# A nanobody against a Cytophagales DUF2442 protein

The target was a DUF2442 domain-containing protein from Cytophagales, possibly one domain of a longer chain. Its site combined helices, strands and loops, with aromatic side chains among charged ones. The binder was a 126-residue nanobody (VHH).

Target sequence: MHAIIDIIHIEPFKLTLKFESGEIRNVDLQKKLIEWGENPKSKFADLKEPKNFLKVKIDPEFQSLVWDNGIDLCPDFLFELGI

Starting nanobody: EVQLLESGGGLVQAGDSLRLSCAASGRTSFIKFMGWFRQAPGKEREFVAAIRWSDGSTYYADSVKGRFTISRDNAKNTVYLQMNSLKPEDTAIYYCAAELGMSRSRIFSEDYYQYWGQGTQVTVSS

Backbone model:
């Protein structure tokens, strides 16, 4: 598992993440948020608002990303999506 | 890039059984939960059942407990919903859904699932 240990930089809708391995990856979530947030009632649609996207933290239980609205994303998914 | 395809819906009489299938394809290795939701005419879509992919733990709505069973076939990336003792109130479009989130606390709400099937109609006549 590619545990996340730091969010180095965040901007809508991109993250620079440091993983436990020491690797640093740039993750662009814009396309995924469009896809998953097609339904405006979806919690993924909420994250298309920049102020909501910016309210992200590392979940200490799973070492994943979690947003204030409850969305979480697996670290392995973020690692593979990242560059 | 996960595609979900439901099958097994149909018209049955009260007391009958049906088995729904949901085949997942694409980048399925990141799926953490698969679930079933249903939507009756004029109603909100509601949770039916979910299964955690890693350990097979199952979760059910109270309205279907004891009658429905969710199961999985890891080799086929397929989830099943065995529906026994069907009632007219079970009539709905049944949707398969996949969630990539880690926490089970969000599996009961459709708002947190990333991928959805097209739905399969189940009609239970009296």
């Amino acid at each position: 598992m590619h545990a996340i240990i730091d969010i180095i930089h965040i901007e809508p809708f991109k993250l620079t993440l440091k993983f436990e391995s020491g690797e640093i990856r740039n993750v662009d979530l814009q396309k995924k948020l469009i896809e998953w947030g097609e339904n405006p009632k979806s919690k993924f649609a909420d994250l298309k608002e920049p102020k909501n996207f910016l309210k992200v933290k590392i979940d200490p239980e799973f070492q994943s990303l979690v947003w204030d609205n409850g969305i979480d994303l697996c670290p392995d998914f973020l690692f593979e999506l990242g560059i | 890039e996960v595609q979900l395809l439901e099958s097994g819906g149909g018209l049955v009489q009260a007391g009958d059984s049906l088995r729904l299938s949901c085949a997942a394809s694409g980048r399925t290795s990141f799926i953490k939960f698969m679930g079933w939701f249903r939507q009756a005419p004029g109603k909100e879509r509601e949770f039916v059942a979910a299964i955690r992919w890693s350990d097979g733990s199952t979760y059910y709505a109270d309205s279907v407990k004891g009658r429905f069973t969710i199961s999985r076939d890891n080799a086929k990336n397929t989830v099943y919903l065995q529906m026994n003792s069907l009632k007219p109130e079970d009539t709905a479009i049944y949707y398969c859904a996949a969630e990539l989130g880690m926490s089970r606390s969000r599996i009961f709400s459709e708002d947190y699932y990333q991928y959805w099937g097209q739905g399969t109609q189940v009609t239970v006549s009296s």

All structures and binding effects here were computed, not measured. Residues are numbered sequentially along each chain, without an antibody numbering scheme. Every mutation was in the binder, and each mutant was built from and compared with the working design, the best one up to that point.

At the start, the binder's CDR1 used F30 to touch target D76, F77 and E80. CDR3 supplied most other contacts, reaching target W36, K43, F62 and the stretch around D72.

## CDR3 along target W36, K43 and D72

With D111E/Q114N, the binder ranked above the starting design in predicted binding. E111 kept the backbone hydrogen bond to target K43, and the shorter N114 still lay against target W36 and F44. Binder L100 newly reached W36, perhaps because there was more room. This became the working design.

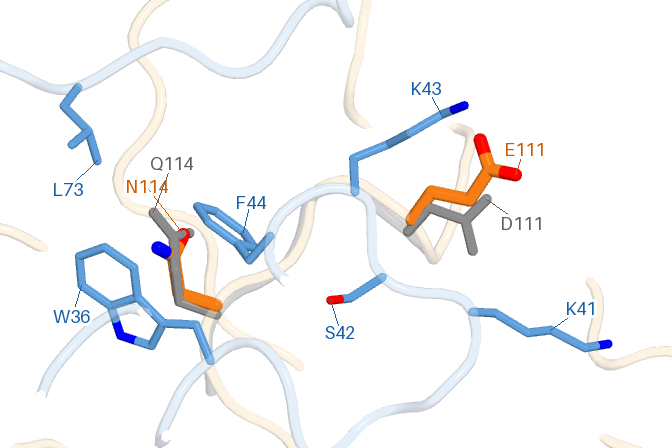
D111E/Q114N near target W36, K43 and F44, with old side chains gray, new ones orange and target residues blue. Here and below, any dashes link polar atoms that lie close in one sampled model; a bond that most other predictions lack is treated as absent in the text.

S103Y/N114L was predicted to destabilize the complex greatly and was dropped. Y103 kept serine's backbone bond to target D72 and added contacts with F62, S64, C74 and P75, while L114 touched the same rings as asparagine. However, binder L100 lost target W36 and F77, which may have outweighed the gains.

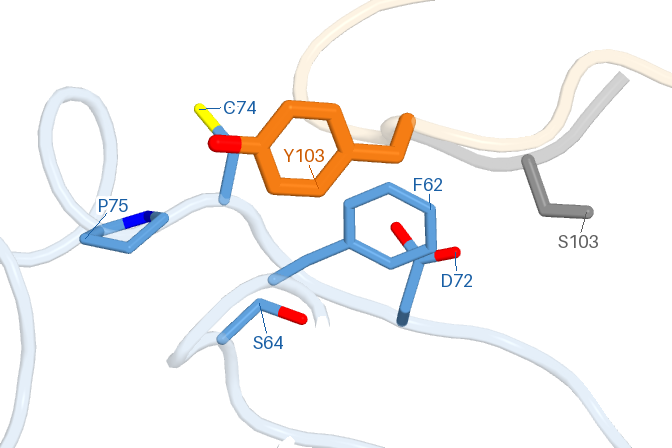
S103Y with target F62, S64, D72, C74 and P75.

L100F/S103R strengthened the modelled interaction and was kept. F100 met target W36 and F77 as leucine had, now with an aromatic ring. R103 retained the backbone bond to target D72, rested on F62 and formed salt bridges with D59 and E61. A positive charge plausibly suited this acidic patch, though either mutation could have driven the gain.

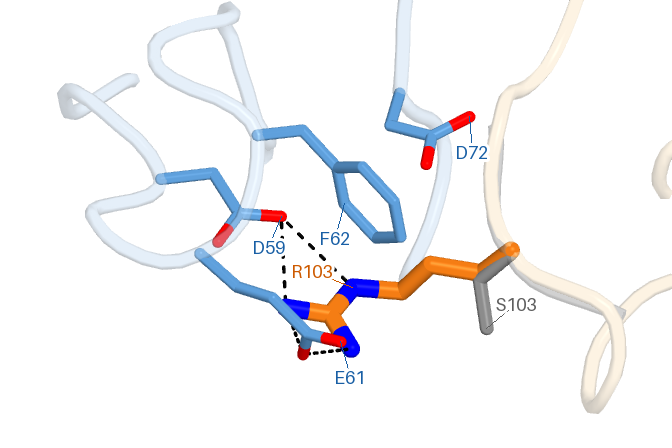
S103R with target D59, E61, F62 and D72.

The G101S/E111G mutant gained predicted affinity and became the working design. Glycine 101 had only grazed target D72, whereas serine hydrogen-bonded to it. G111 gave up its side-chain contact with target K43 but kept the backbone bond, suggesting that the side chain was dispensable.

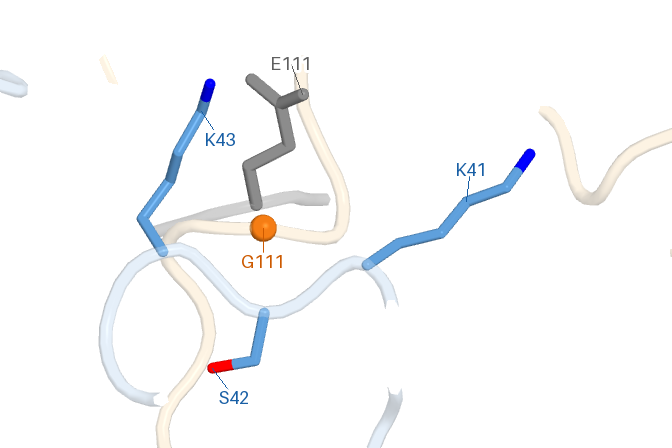
E111G beside target K41, S42 and K43.

For S101H/N114F, computed affinity was far lower, and the mutant was set aside. H101 touched target D72 without serine's hydrogen bond. F114 extended to target L73, while binder F100 lost W36, as though the larger neighbor had displaced it.

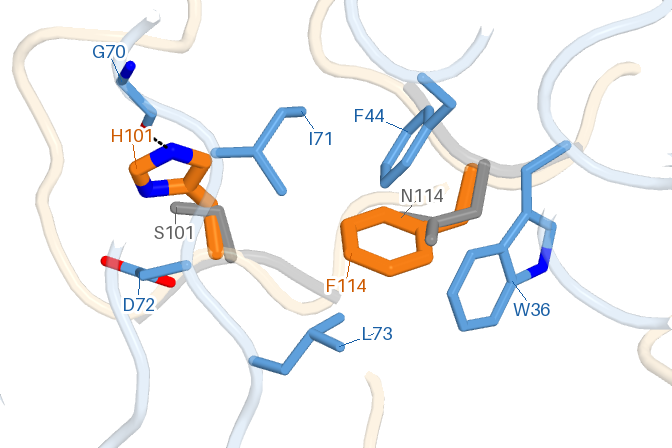
S101H/N114F among target W36, F44, D72 and L73.

## The target's F77 helix and F62 loop

After F30H/Y113G, predicted binding fell sharply, and the pair was dropped. The mutant could not be placed reliably, so its contacts were unknown. Binder F30 had covered target D76, F77 and E80, while Y113 had only brushed F44. A more polar ring at 30 or a more flexible CDR3 could have been responsible.

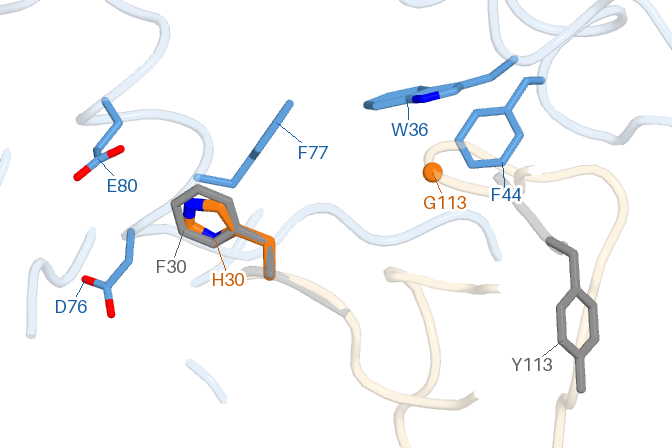
F30H/Y113G laid onto the earlier design's pose, with target F44, D76, F77 and E80.

With M102R/S109N, the binder ranked higher in predicted binding, and both mutations were carried forward. M102 had touched target F62, C74 and P75 and made a backbone bond to D72. R102 kept only F62, adding a hydrogen bond to its backbone. Binder R103 traded its salt bridge with target E61 for one with D72, and N109, replacing a serine without steady contacts, grazed K43. The rearranged polar contacts may have fitted better.

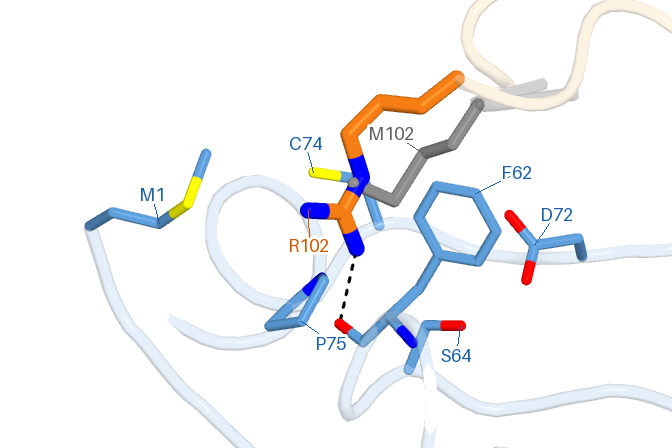
M102R with target F62, D72, C74 and P75.

F30I/F100Y was expected to destabilize the complex severely and was not kept. No dependable binding position emerged. Both original phenylalanines had touched target F77, so removing one ring and adding a hydroxyl to the other may have disturbed a shared hydrophobic patch.

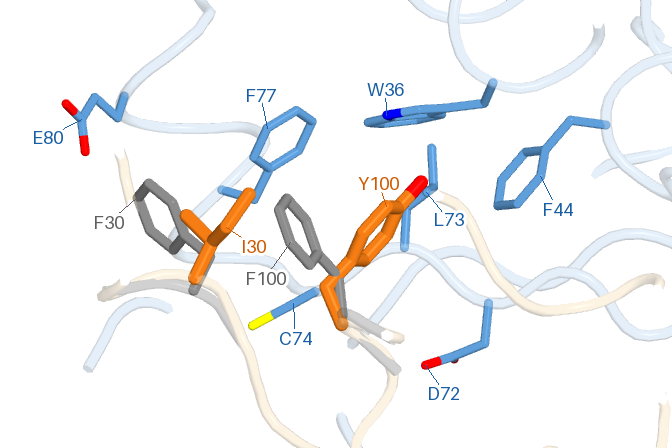
F30I/F100Y laid onto the earlier design's pose, with target W36, F77 and E80.

R103Y/N114W greatly weakened the modelled interaction and was rejected. Y103 hydrogen-bonded to target D59 but could not replace arginine's salt bridges with D59 and D72. W114 spread onto target L73 and F77, while binder F100 lost W36, R102 lost its bond to F62, and Y115 lost its bond to E35. Lost charge and crowding were both plausible causes.

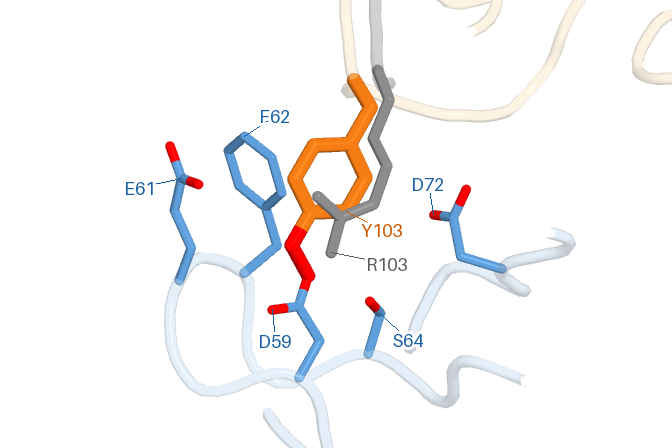
R103Y with target D59, F62 and D72.

The F30I/R106N mutant lost much of its predicted affinity and was discarded. Its placement was too uncertain to read contacts from. It lacked both the ring that had met target F77 and the long arginine that had reached the backbone of target G70.

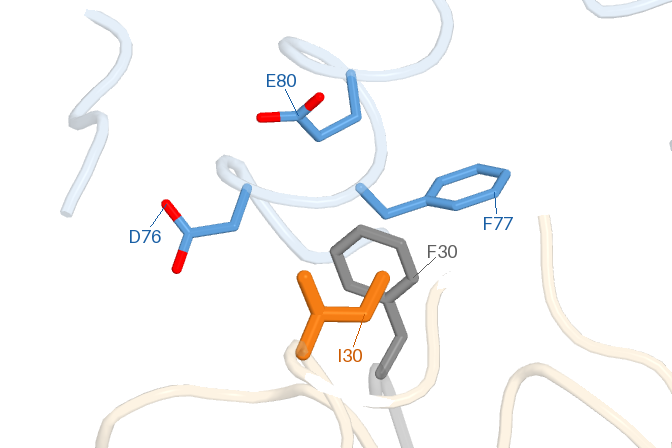
F30I beside target D76, F77 and E80.

For F30Y/G111L, computed affinity was lower, and the working design stayed as it was. Y30 kept target F77 and E80 but lost D76. L111 preserved the backbone bond and added contacts with target K41, S42 and K43, a polar stretch that probably offered leucine little.

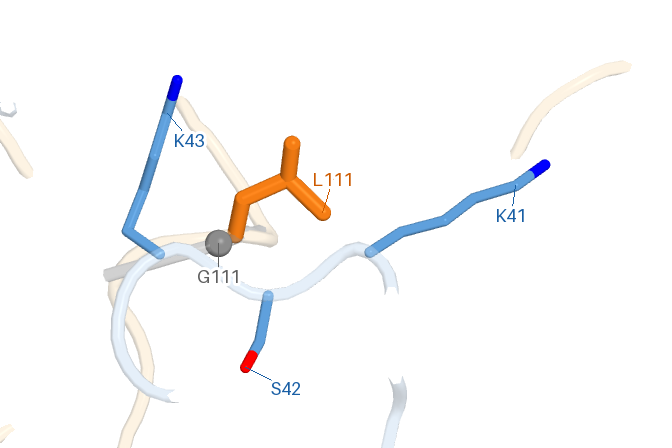
G111L with target K41, S42 and K43.

After F30Y/R106K, predicted binding dropped steeply, and neither mutation was kept. Y30 again lost target D76, although it hydrogen-bonded to E80. K106 preserved arginine's contacts with target G70, and binder R103 and E110 gained salt bridges to target E61 and K41, respectively. The contacts did not explain so large a loss.

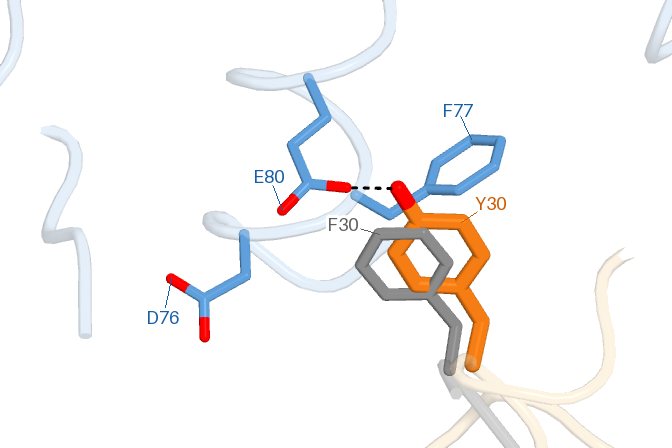
F30Y with target D76, F77 and E80.

## The target's G70 strand and the surrounding surface

With R103Y/Y112Q, the binder ranked far below the working design in predicted binding, and the pair was dropped. Y103 lost the salt bridges, lying instead against target F62, S64 and P75. Y112 had rested on target K43, G70 and I71 and hydrogen-bonded to the N69 backbone, whereas glutamine only skimmed that surface. Binder S101 and R102 also lost their hydrogen bonds, suggesting a wider shift of CDR3.

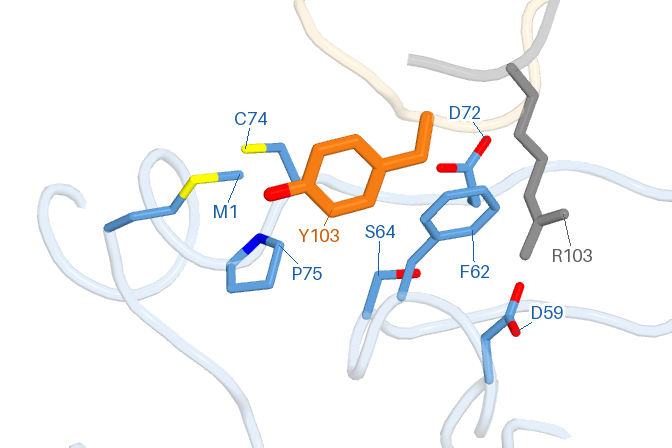
R103Y with target D59, F62, S64, D72 and P75.

R106K/Y112H was predicted to destabilize the complex markedly and was set aside. Both new side chains kept their predecessors' surface contacts, but K106 lost the hydrogen bond to the target G70 backbone and H112 the one to N69. Those bonds may have helped anchor the loop.

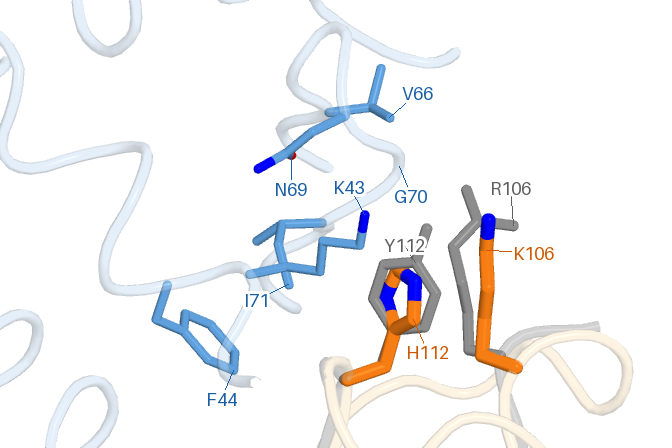
R106K/Y112H with target K43, N69, G70 and I71.

F30L/R102G weakened the modelled interaction considerably and was not carried forward. L30 kept only target F77, and G102 had no lasting contact where arginine had held F62. Binder S101 also lost its bond to target D72, and R106 rested less closely on G70, perhaps because glycine loosened the loop.

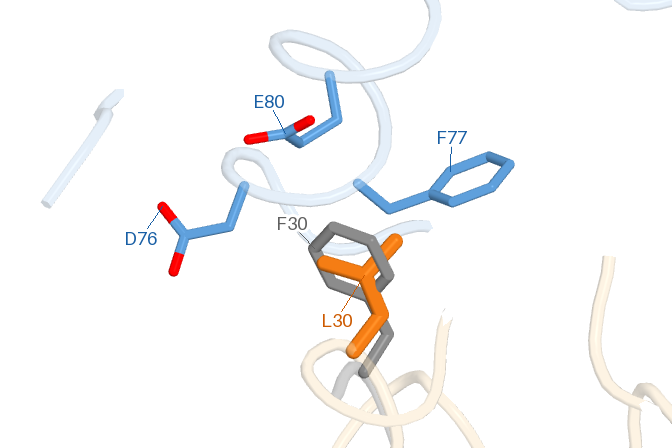
F30L beside target D76, F77 and E80.

The F100Q/Y115E mutant suffered a large loss of predicted affinity and was rejected. The model found no trustworthy arrangement for it. The mutations removed aromatic rings that had flanked target W36, and put a negative charge where tyrosine had hydrogen-bonded to target E35, which could have been repulsive.

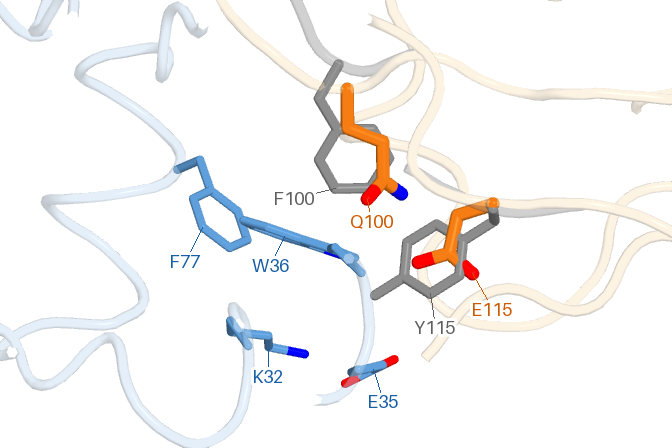
F100Q/Y115E laid onto the earlier design's pose, with target E35, W36 and F77.

For S101L/N114H, computed affinity was much lower, and the mutant was dropped. L101 touched target C74 in place of serine's bond to D72, while H114 still met W36 and F44. Binder R102 swung from target F62 toward G70 and D72, and R103 lost D59. The small hydroxyl at 101 may have organized this network.

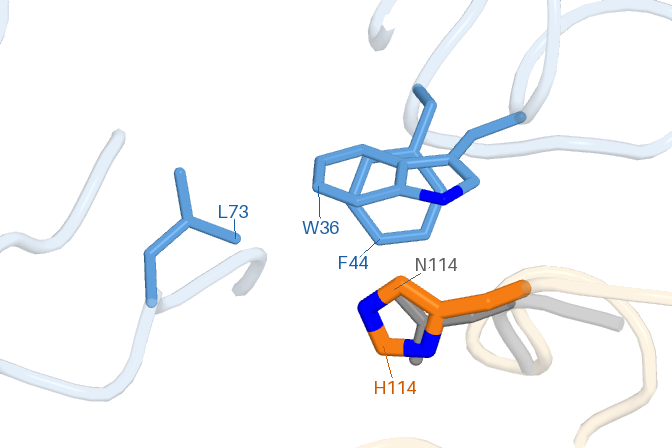
N114H with target W36, F44 and L73.

After G111N/Y112F, predicted binding was greatly reduced, and the working design was retained. The mutant's position on the target remained unresolved. Phenylalanine lacked the hydroxyl that had presumably bonded to the target N69 backbone, but an effect of replacing G111 beside target K43 could not be excluded.

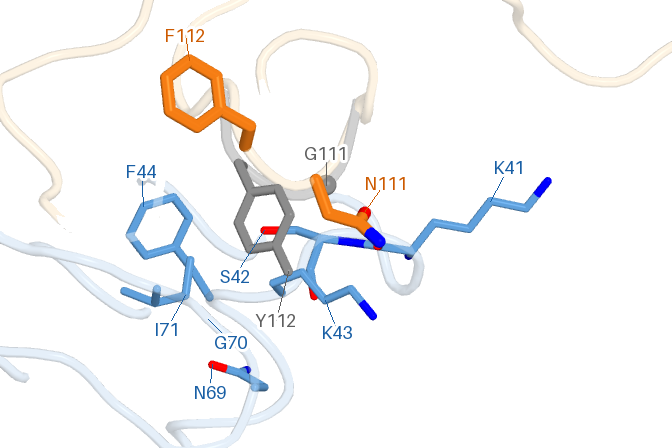
G111N/Y112F laid onto the earlier design's pose, with target K43, N69, G70 and I71.

## The whole interface

The best design carried L100F/G101S/M102R/S103R/S109N/D111G/Q114N. It ranked far above the start in predicted binding, with a confidently modelled interface.

Final nanobody: EVQLLESGGGLVQAGDSLRLSCAASGRTSFIKFMGWFRQAPGKEREFVAAIRWSDGSTYYADSVKGRFTISRDNAKNTVYLQMNSLKPEDTAIYYCAAEFSRRRSRIFNEGYYNYWGQGTQVTVSS

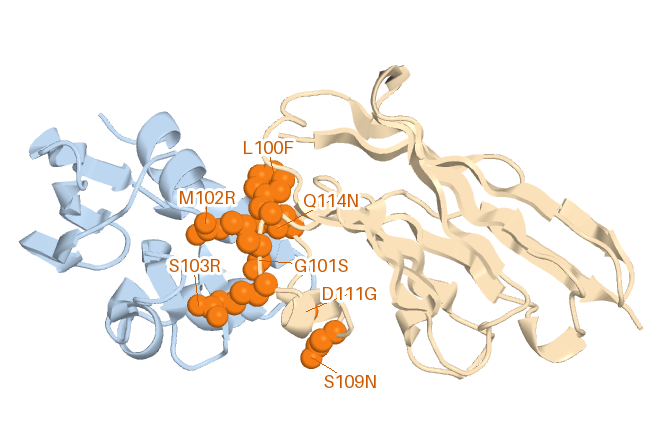
The final complex, with the target pale blue, the binder pale orange and side chains that differ from the start as orange spheres.

Because mutations came in pairs, preferences at single positions remained inferences. Against target W36 and F77, the predictions favored phenylalanine at binder positions 30 and 100, tyrosine at 115 and a compact asparagine at 114. Around target D59, F62 and D72, they favored a small hydrogen-bonding serine at 101 and arginines at 102 and 103. Along target K43 and N69 to I71, they favored R106 and Y112, which bonded to the target backbone, with glycine sufficient at 111.

The predictions argued against replacing F30 or Y112, even with similar rings, and against shortening R106. They also disfavored tyrosine at 103, bulk at 101, and leucine or rings at 114, where extra contacts tended to come with losses elsewhere.